# Side-chain choices in a minibinder against Cflav_PD1545

The target was Cflav_PD1545, a bacterial nucleoid-associated protein. Its binding site comprised a methionine-rich N-terminal helix, a helix nearer the C-terminus, a short loop and the C-terminal tail.

Target sequence: MSSIGKLMKQAARMQQQMEEIQAQLAARTVEATSGGGAVKVVARCDGTLASIKVDPQALNPADAQLVEDMILTATNQALAQAKDISNKEMGKVTSGFNLPGLT

Starting binder sequence: PSREFLAGLPVDKDILAQMIHIMDFFLAILNEADRLFKEGGVKDKDLKKGIDDLLDFIKRQKARDIKEFNN

The 71-residue binder met this site mainly through helix 2, with support from helix 3. All structures and changes in binding described here were computed, not measured. Each step altered the best design so far, called the reference, and its substitutions were carried forward only if predicted binding improved.

## The two ends of helix 2

In step 1, after I15Q and E32M, the binder was predicted to match the starting reference in affinity. Binder Ile15 had rested on target Ser86 and Met90; glutamine kept the Met90 contact and hydrogen-bonded to target Thr94. Binder Glu32 had touched target Leu7, whereas methionine found no steady partner. The pose also shifted, so the tie did not show that these side chains were interchangeable.

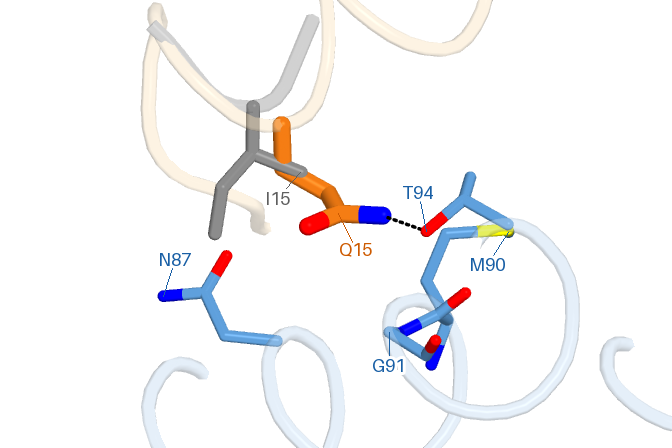
I15Q near target Met90 and Thr94, with the old binder laid onto the new pose, the old side chain in gray, the new in orange and target residues in blue. In every panel, a dashed line is a polar contact in that particular model; a bond that most other predictions lack is treated as absent in the text.

The D14Y and L36W variant of step 2, modelled with the target, appeared to be a weaker binder. Binder Asp14 had grazed target Lys83 and Asn87, and binder Leu36 had lain against target Ser3 and Ile4. With both aromatic rings present, no reliable pose emerged, and neither could be blamed alone.

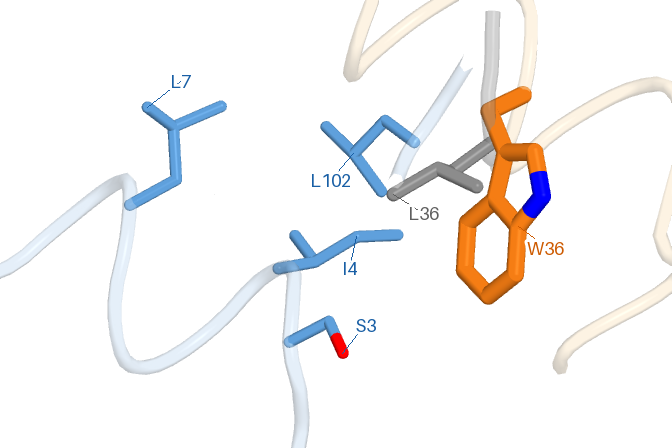
L36W beside target Ser3, Ile4, Leu7 and Leu102.

With D14M in step 3, engagement with the target was predicted to strengthen, and this variant became the reference. Where aspartate had made only glancing contact, methionine packed against target Lys83, Ser86 and Asn87. Its flexible, nonpolar chain probably suited the carbon-rich portions of these polar residues. The backbones of binder Ala7 and Leu9 also gained hydrogen bonds to target Lys83, and binder Val11 reached target Gly47, although some packing on target Met90, Val93 and Thr94 was lost.

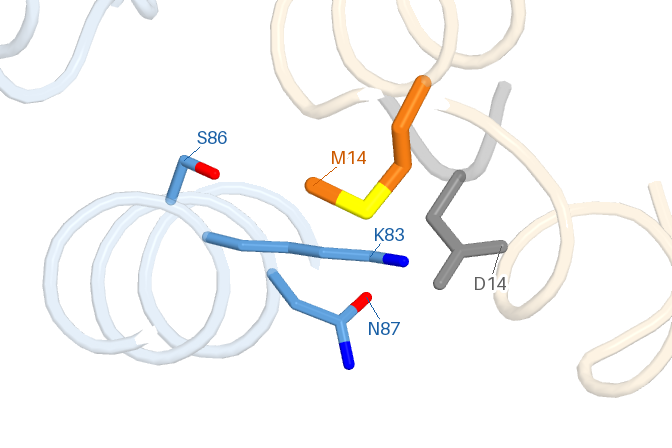
D14M beside target Lys83, Ser86 and Asn87.

In step 4, L36K left predicted binding about as it was, and the reference stood. Leucine had contacted target Ile4, while lysine lay along target Ser3, Ile4 and Leu7. Lysine's hydrocarbon stem could plausibly stand in for leucine while its charge faced solvent.

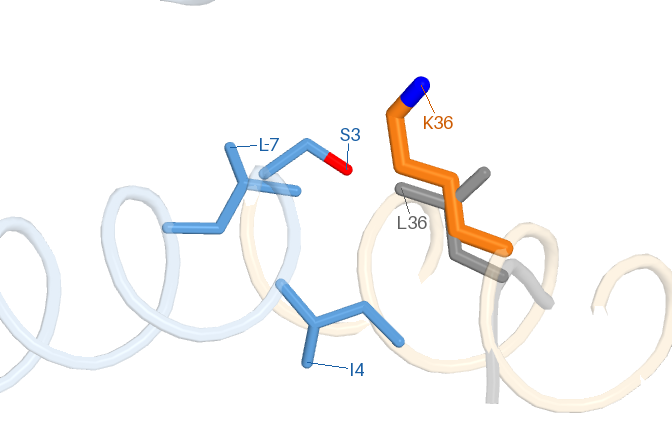
L36K beside target Ser3, Ile4 and Leu7.

## The central face

Against the target, the F25S and L30F variant of step 5 was predicted to perform far worse than the reference. Binder Phe25 had nestled among target Met14, Phe97 and Leu99, and binder Leu30 against target Met8. The variant could not be placed with confidence. Serine may have emptied a hydrophobic cluster, or the new phenylalanine may have crowded its neighbours; the pairing left both possibilities open.

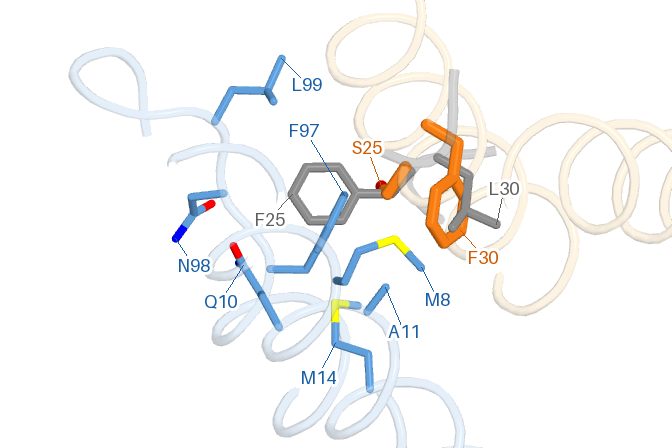
F25S and L30F among target Met8, Ala11, Met14, Phe97 and Leu99.

The computed outcome for G50E in step 6 was a large loss relative to the reference. Binder Gly50, in helix 3, had only brushed target Met8, and the variant gave no dependable pose. Glycine lets helices approach closely, so a long, charged side chain may have had neither room nor water around it there.

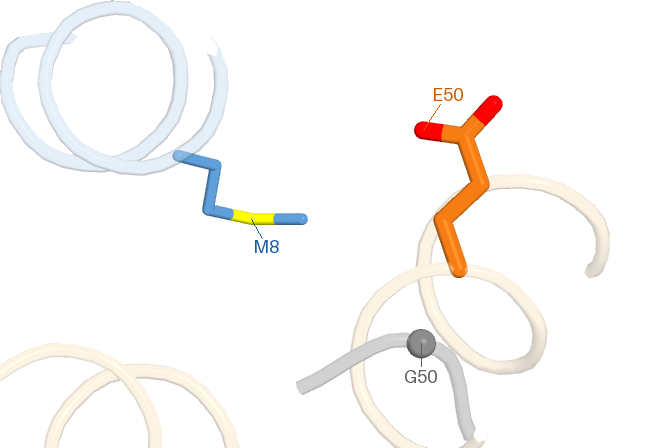
G50E beside target Met8.

After I22R in step 7, the binder was expected to show a large loss in affinity. Binder Ile22, midway along helix 2, had packed against target Thr94 and Phe97. No trustworthy complex was obtained with arginine, probably because burying a charge in this largely nonpolar region was costly.

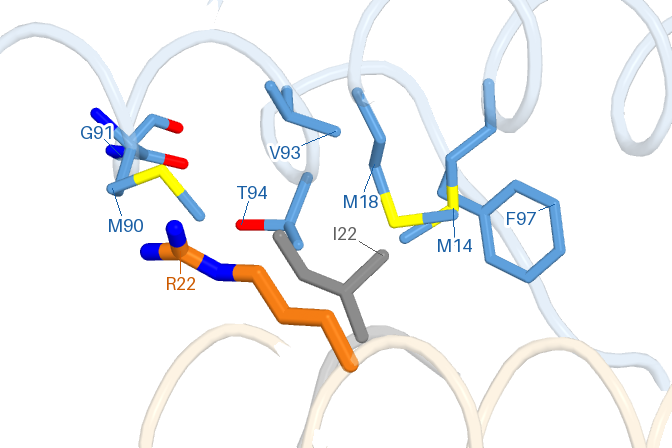
I22R among target Met14, Met18, Val93, Thr94 and Phe97.

Modelled in step 8, the F25Y and E32V variant seemed a far weaker binder. Binder Phe25 had faced target Met14, Phe97 and Leu99, and binder Glu32 target Leu7, but the new pose was too uncertain to interpret. A hydroxyl in a nonpolar cluster was one possible cause, and valine's poor fit to a helical backbone another.

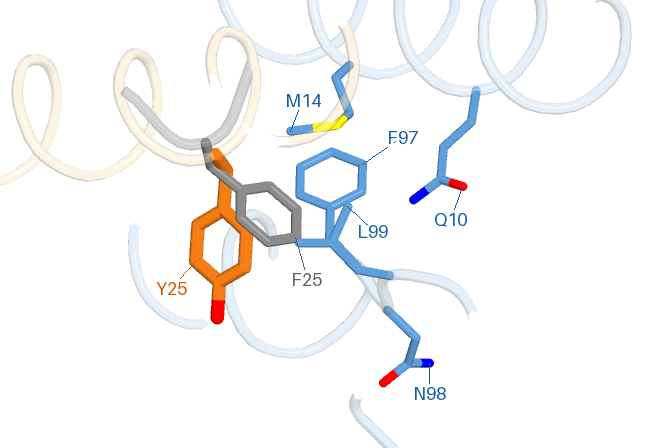
F25Y near target Met14, Phe97 and Leu99.

## The rim of the interface

With F37A in step 9, predicted engagement remained steady, and the reference was retained. Binder Phe37, late in helix 2, had leaned on target Ile4, which alanine scarcely reached. The ring apparently contributed little, perhaps because binder Leu36 and Leu47 covered the same residue.

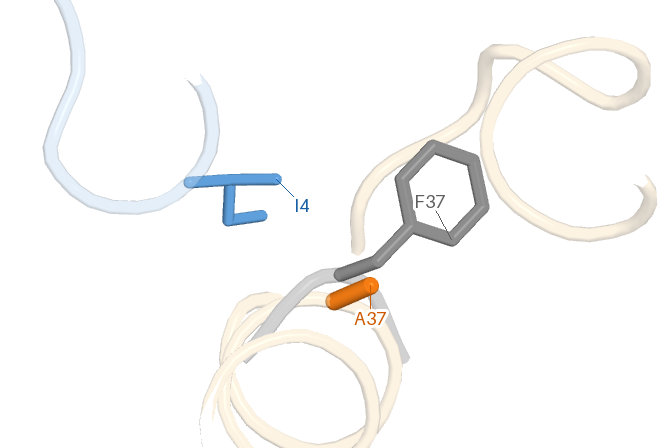
F37A beside target Ile4.

In step 10, M14Q in the binder weakened predicted binding. Methionine had spanned target Lys83, Ser86 and Asn87; glutamine touched only Lys83 and hydrogen-bonded to its backbone. Binder Ile22 also lost target Thr94 and Phe97, although binder Phe25 picked up Thr94. Together with step 3, this suggested that nonpolar packing served position 14 better than a charge or a hydrogen bond.

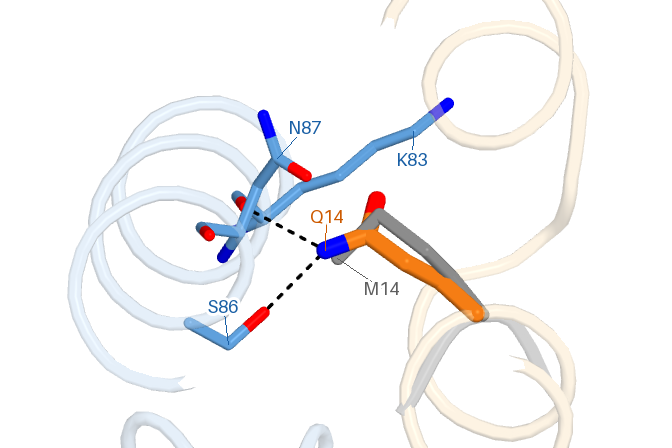
Binder M14Q beside target Lys83, Ser86 and Asn87.

The L9Y variant of step 11 performed far worse than the reference in the predictions. In this binder loop, tyrosine kept leucine's backbone hydrogen bond to target Lys83, so its own contacts did not explain the result. Elsewhere, binder Ala7, Ile15 and Ile22 lost contact with target Lys83, Ser86 and Phe97, respectively, while packing appeared on target Val93 and Thr94. The ring may have disturbed how the binder's helices sat together.

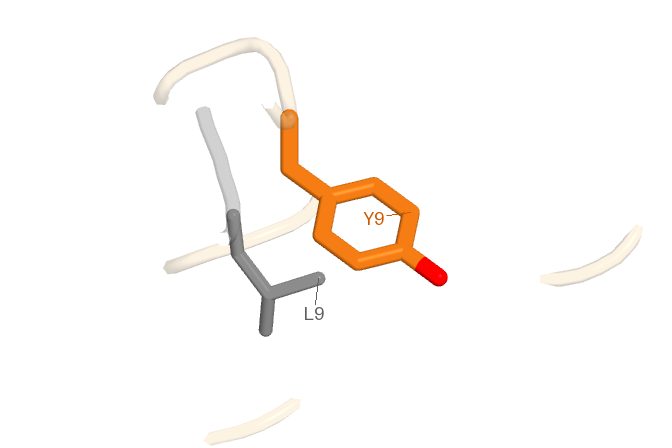
L9Y, with no target residue close enough to be drawn.

For L47V in step 12, the computed outcome was a draw with the reference, which stayed in place. Binder Leu47, in helix 3, had packed against target Ile4, and the shorter valine only skimmed it. As in step 9, loosening one contact with that residue seemed tolerable.

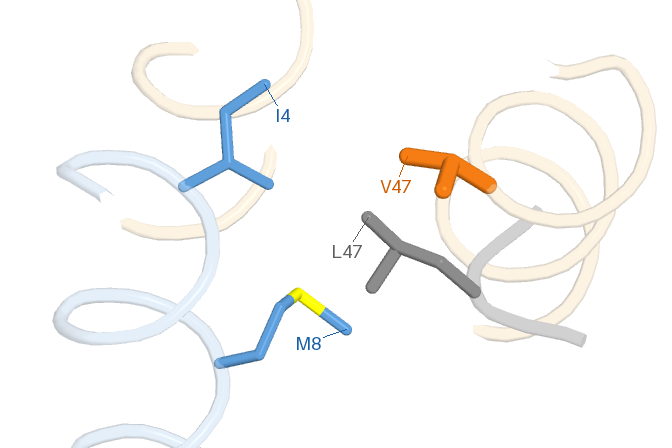
L47V near target Ile4 and Met8.

After I29Y in step 13, the binder showed predicted parity with the reference, so isoleucine was kept. Tyrosine preserved the contacts with target Leu7, Gln10 and Met14, exchanged target Leu99 for Asn98 and Pro100, and hydrogen-bonded to the Asn98 backbone. Binder Phe25 and Glu32 also gained contacts with this tail. The cost of ordering a flexible segment may have cancelled the benefit.

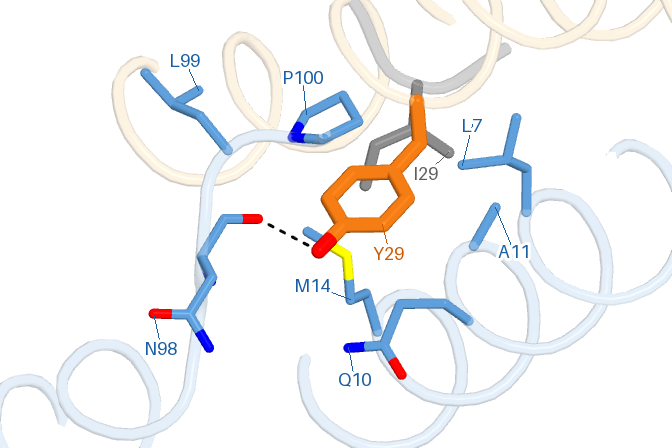
I29Y among target Leu7, Gln10, Met14, Asn98 and Pro100.

The L36Y and L54Y variant of step 14 appeared, as modelled, to bind more weakly. Binder Tyr36 touched target Ile4 just as leucine had. Binder Leu54 had hardly reached target Met8 and Gln15, whereas Tyr54 packed against Gln15 and hydrogen-bonded to it. The backbone of binder Leu6 also bonded to target Lys83. These added contacts did not account for the loss, and neither substitution was tested alone.

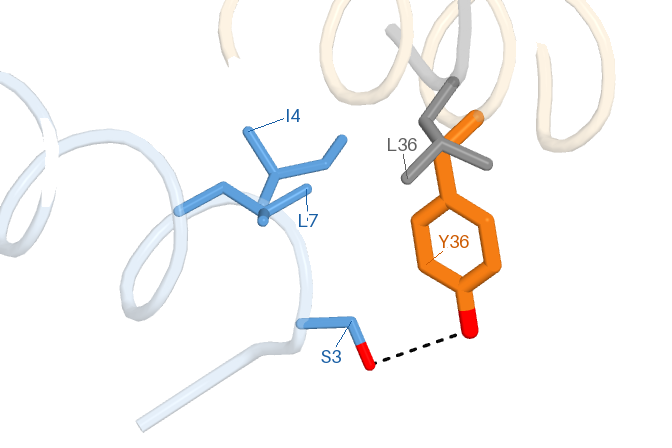
L36Y beside target Ser3, Ile4 and Leu7.

With R3Q in step 15, engagement was predicted to intensify, giving a new reference that also carried D14M. Binder Arg3, in helix 1, had lacked a steady partner. Glutamine hydrogen-bonded to target Asn87, and the backbone of binder Leu6 to target Lys83. A neutral amide could pair with asparagine, and removing a positive charge may have eased the approach to the lysine.

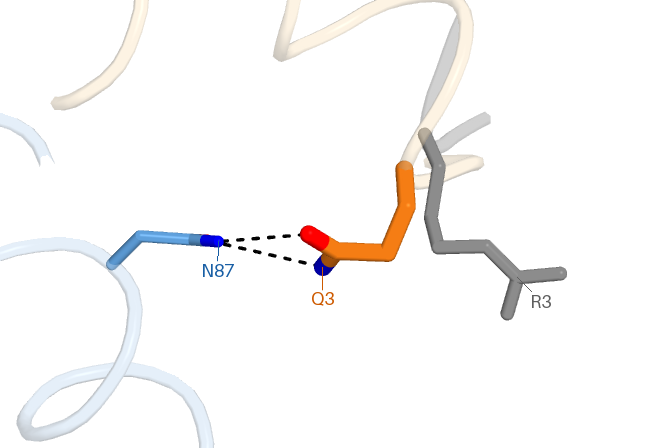
R3Q beside target Asn87.

In step 16, E32W and L36R together sharply weakened predicted binding. Binder Glu32 had rested on target Leu7 and binder Leu36 on target Ser3 and Ile4; the variant had no convincing placement. Since lysine had been tolerated at position 36, positive charge alone was an unlikely explanation, and bulk at either position may have mattered.

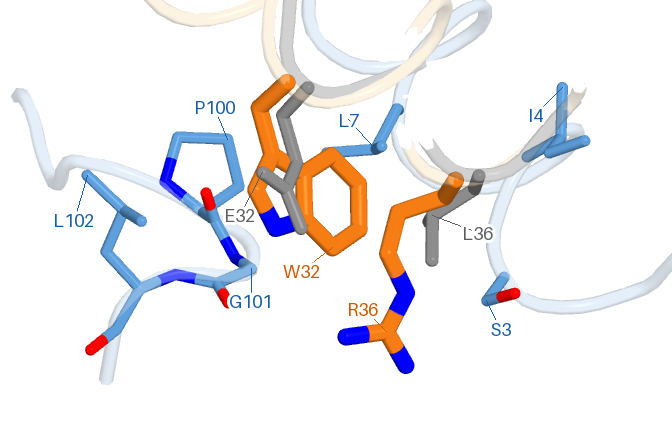
E32W and L36R, laid onto the earlier design's pose, near target Ser3, Ile4, Leu7 and Pro100.

## Along the target's helices

The F26I and L54F variant of step 17 was predicted to perform far better than the reference, and replaced it. Binder Phe26 had covered target Ala11, Met14 and Gln15; isoleucine kept the latter two. Binder Leu54 had merely grazed target Met8, but phenylalanine spread across target Met8, Ala11, Ala12 and Gln15. Binder Ile22 traded target Phe97 for Met14 and Val93, and binder Met23 reached target Met18. The smaller residue at 26 may have made room for a ring from helix 3 to lie over the target's alanines, though neither substitution could be credited separately.

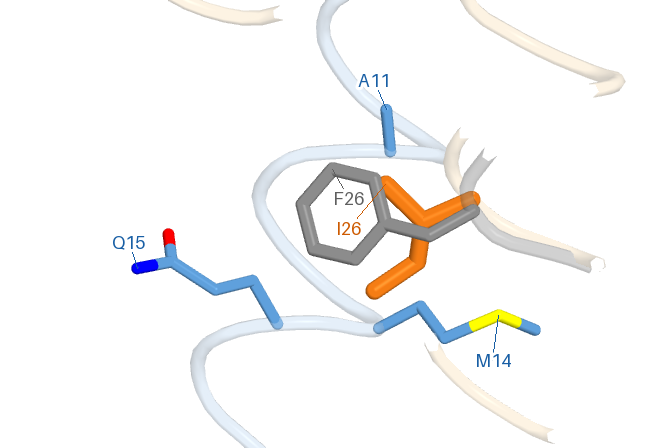
F26I beside target Ala11, Met14 and Gln15.

The predicted outcome for F57Y in step 18 was a tie, leaving the reference unchanged. Binder Phe57, in helix 3, had lightly touched target Gln15, and tyrosine added only a faint contact with target Glu19. The hydroxyl probably remained mostly in solvent.

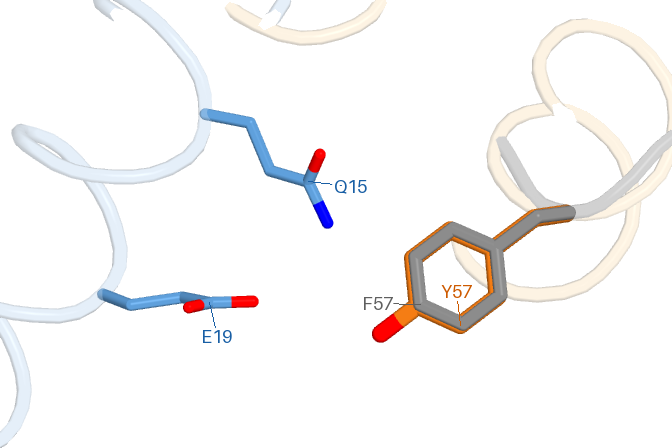
F57Y near target Gln15 and Glu19.

After Q18I in step 19, the binder was predicted to lose affinity relative to the reference. Binder Gln18, in helix 2, had hydrogen-bonded to target Asn87 and lain against target Met90. Isoleucine contacted target Met18 and Met90 in a different pose, without that bond. The amide may therefore have helped to align the helix.

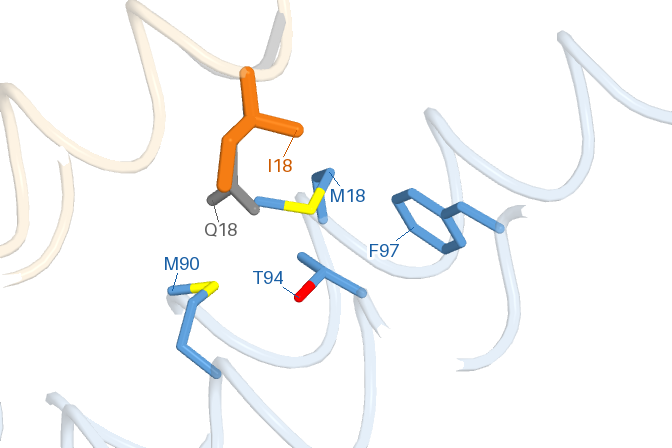
Q18I near target Met18, Met90, Thr94 and Phe97, with the old binder laid onto the new pose.

## The interface as a whole

The best design was the reference from step 17. It carried R3Q, D14M, F26I and L54F, and was predicted to bind far better than the start.

Final binder sequence: PSQEFLAGLPVDKMILAQMIHIMDFILAILNEADRLFKEGGVKDKDLKKGIDDFLDFIKRQKARDIKEFNN

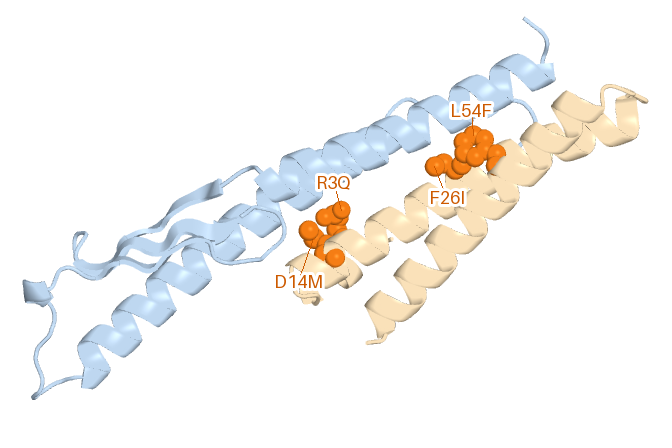
The whole final complex, with the target in pale blue, the binder in pale orange and side chains that differ from the start as orange spheres.

The predictions favored a nonpolar central face, with binder Ile22, Phe25 and Ile26 gathered around target Met14, and binder Phe54 covering target Met8, Ala11, Ala12 and Gln15. The evidence supported binder Ile26 and Phe54 as a pair. Near target Lys83 and Asn87, the preferred binder offered methionine at 14 for packing, glutamines at 3 and 18 for hydrogen bonding, and backbone contacts from Leu6, Ala7 and Leu9.

Binder positions 29, 36, 37, 47 and 57 each accepted a single substitution without predicted gain. The predictions argued against arginine at 22, glutamate in place of glycine at 50, tyrosine at 9, isoleucine at 18, and aspartate or glutamine at 14. Replacing binder Phe25 or placing an aromatic ring at 36 also looked unfavorable, though only in paired substitutions. Extra contacts with the target's tail brought no predicted benefit.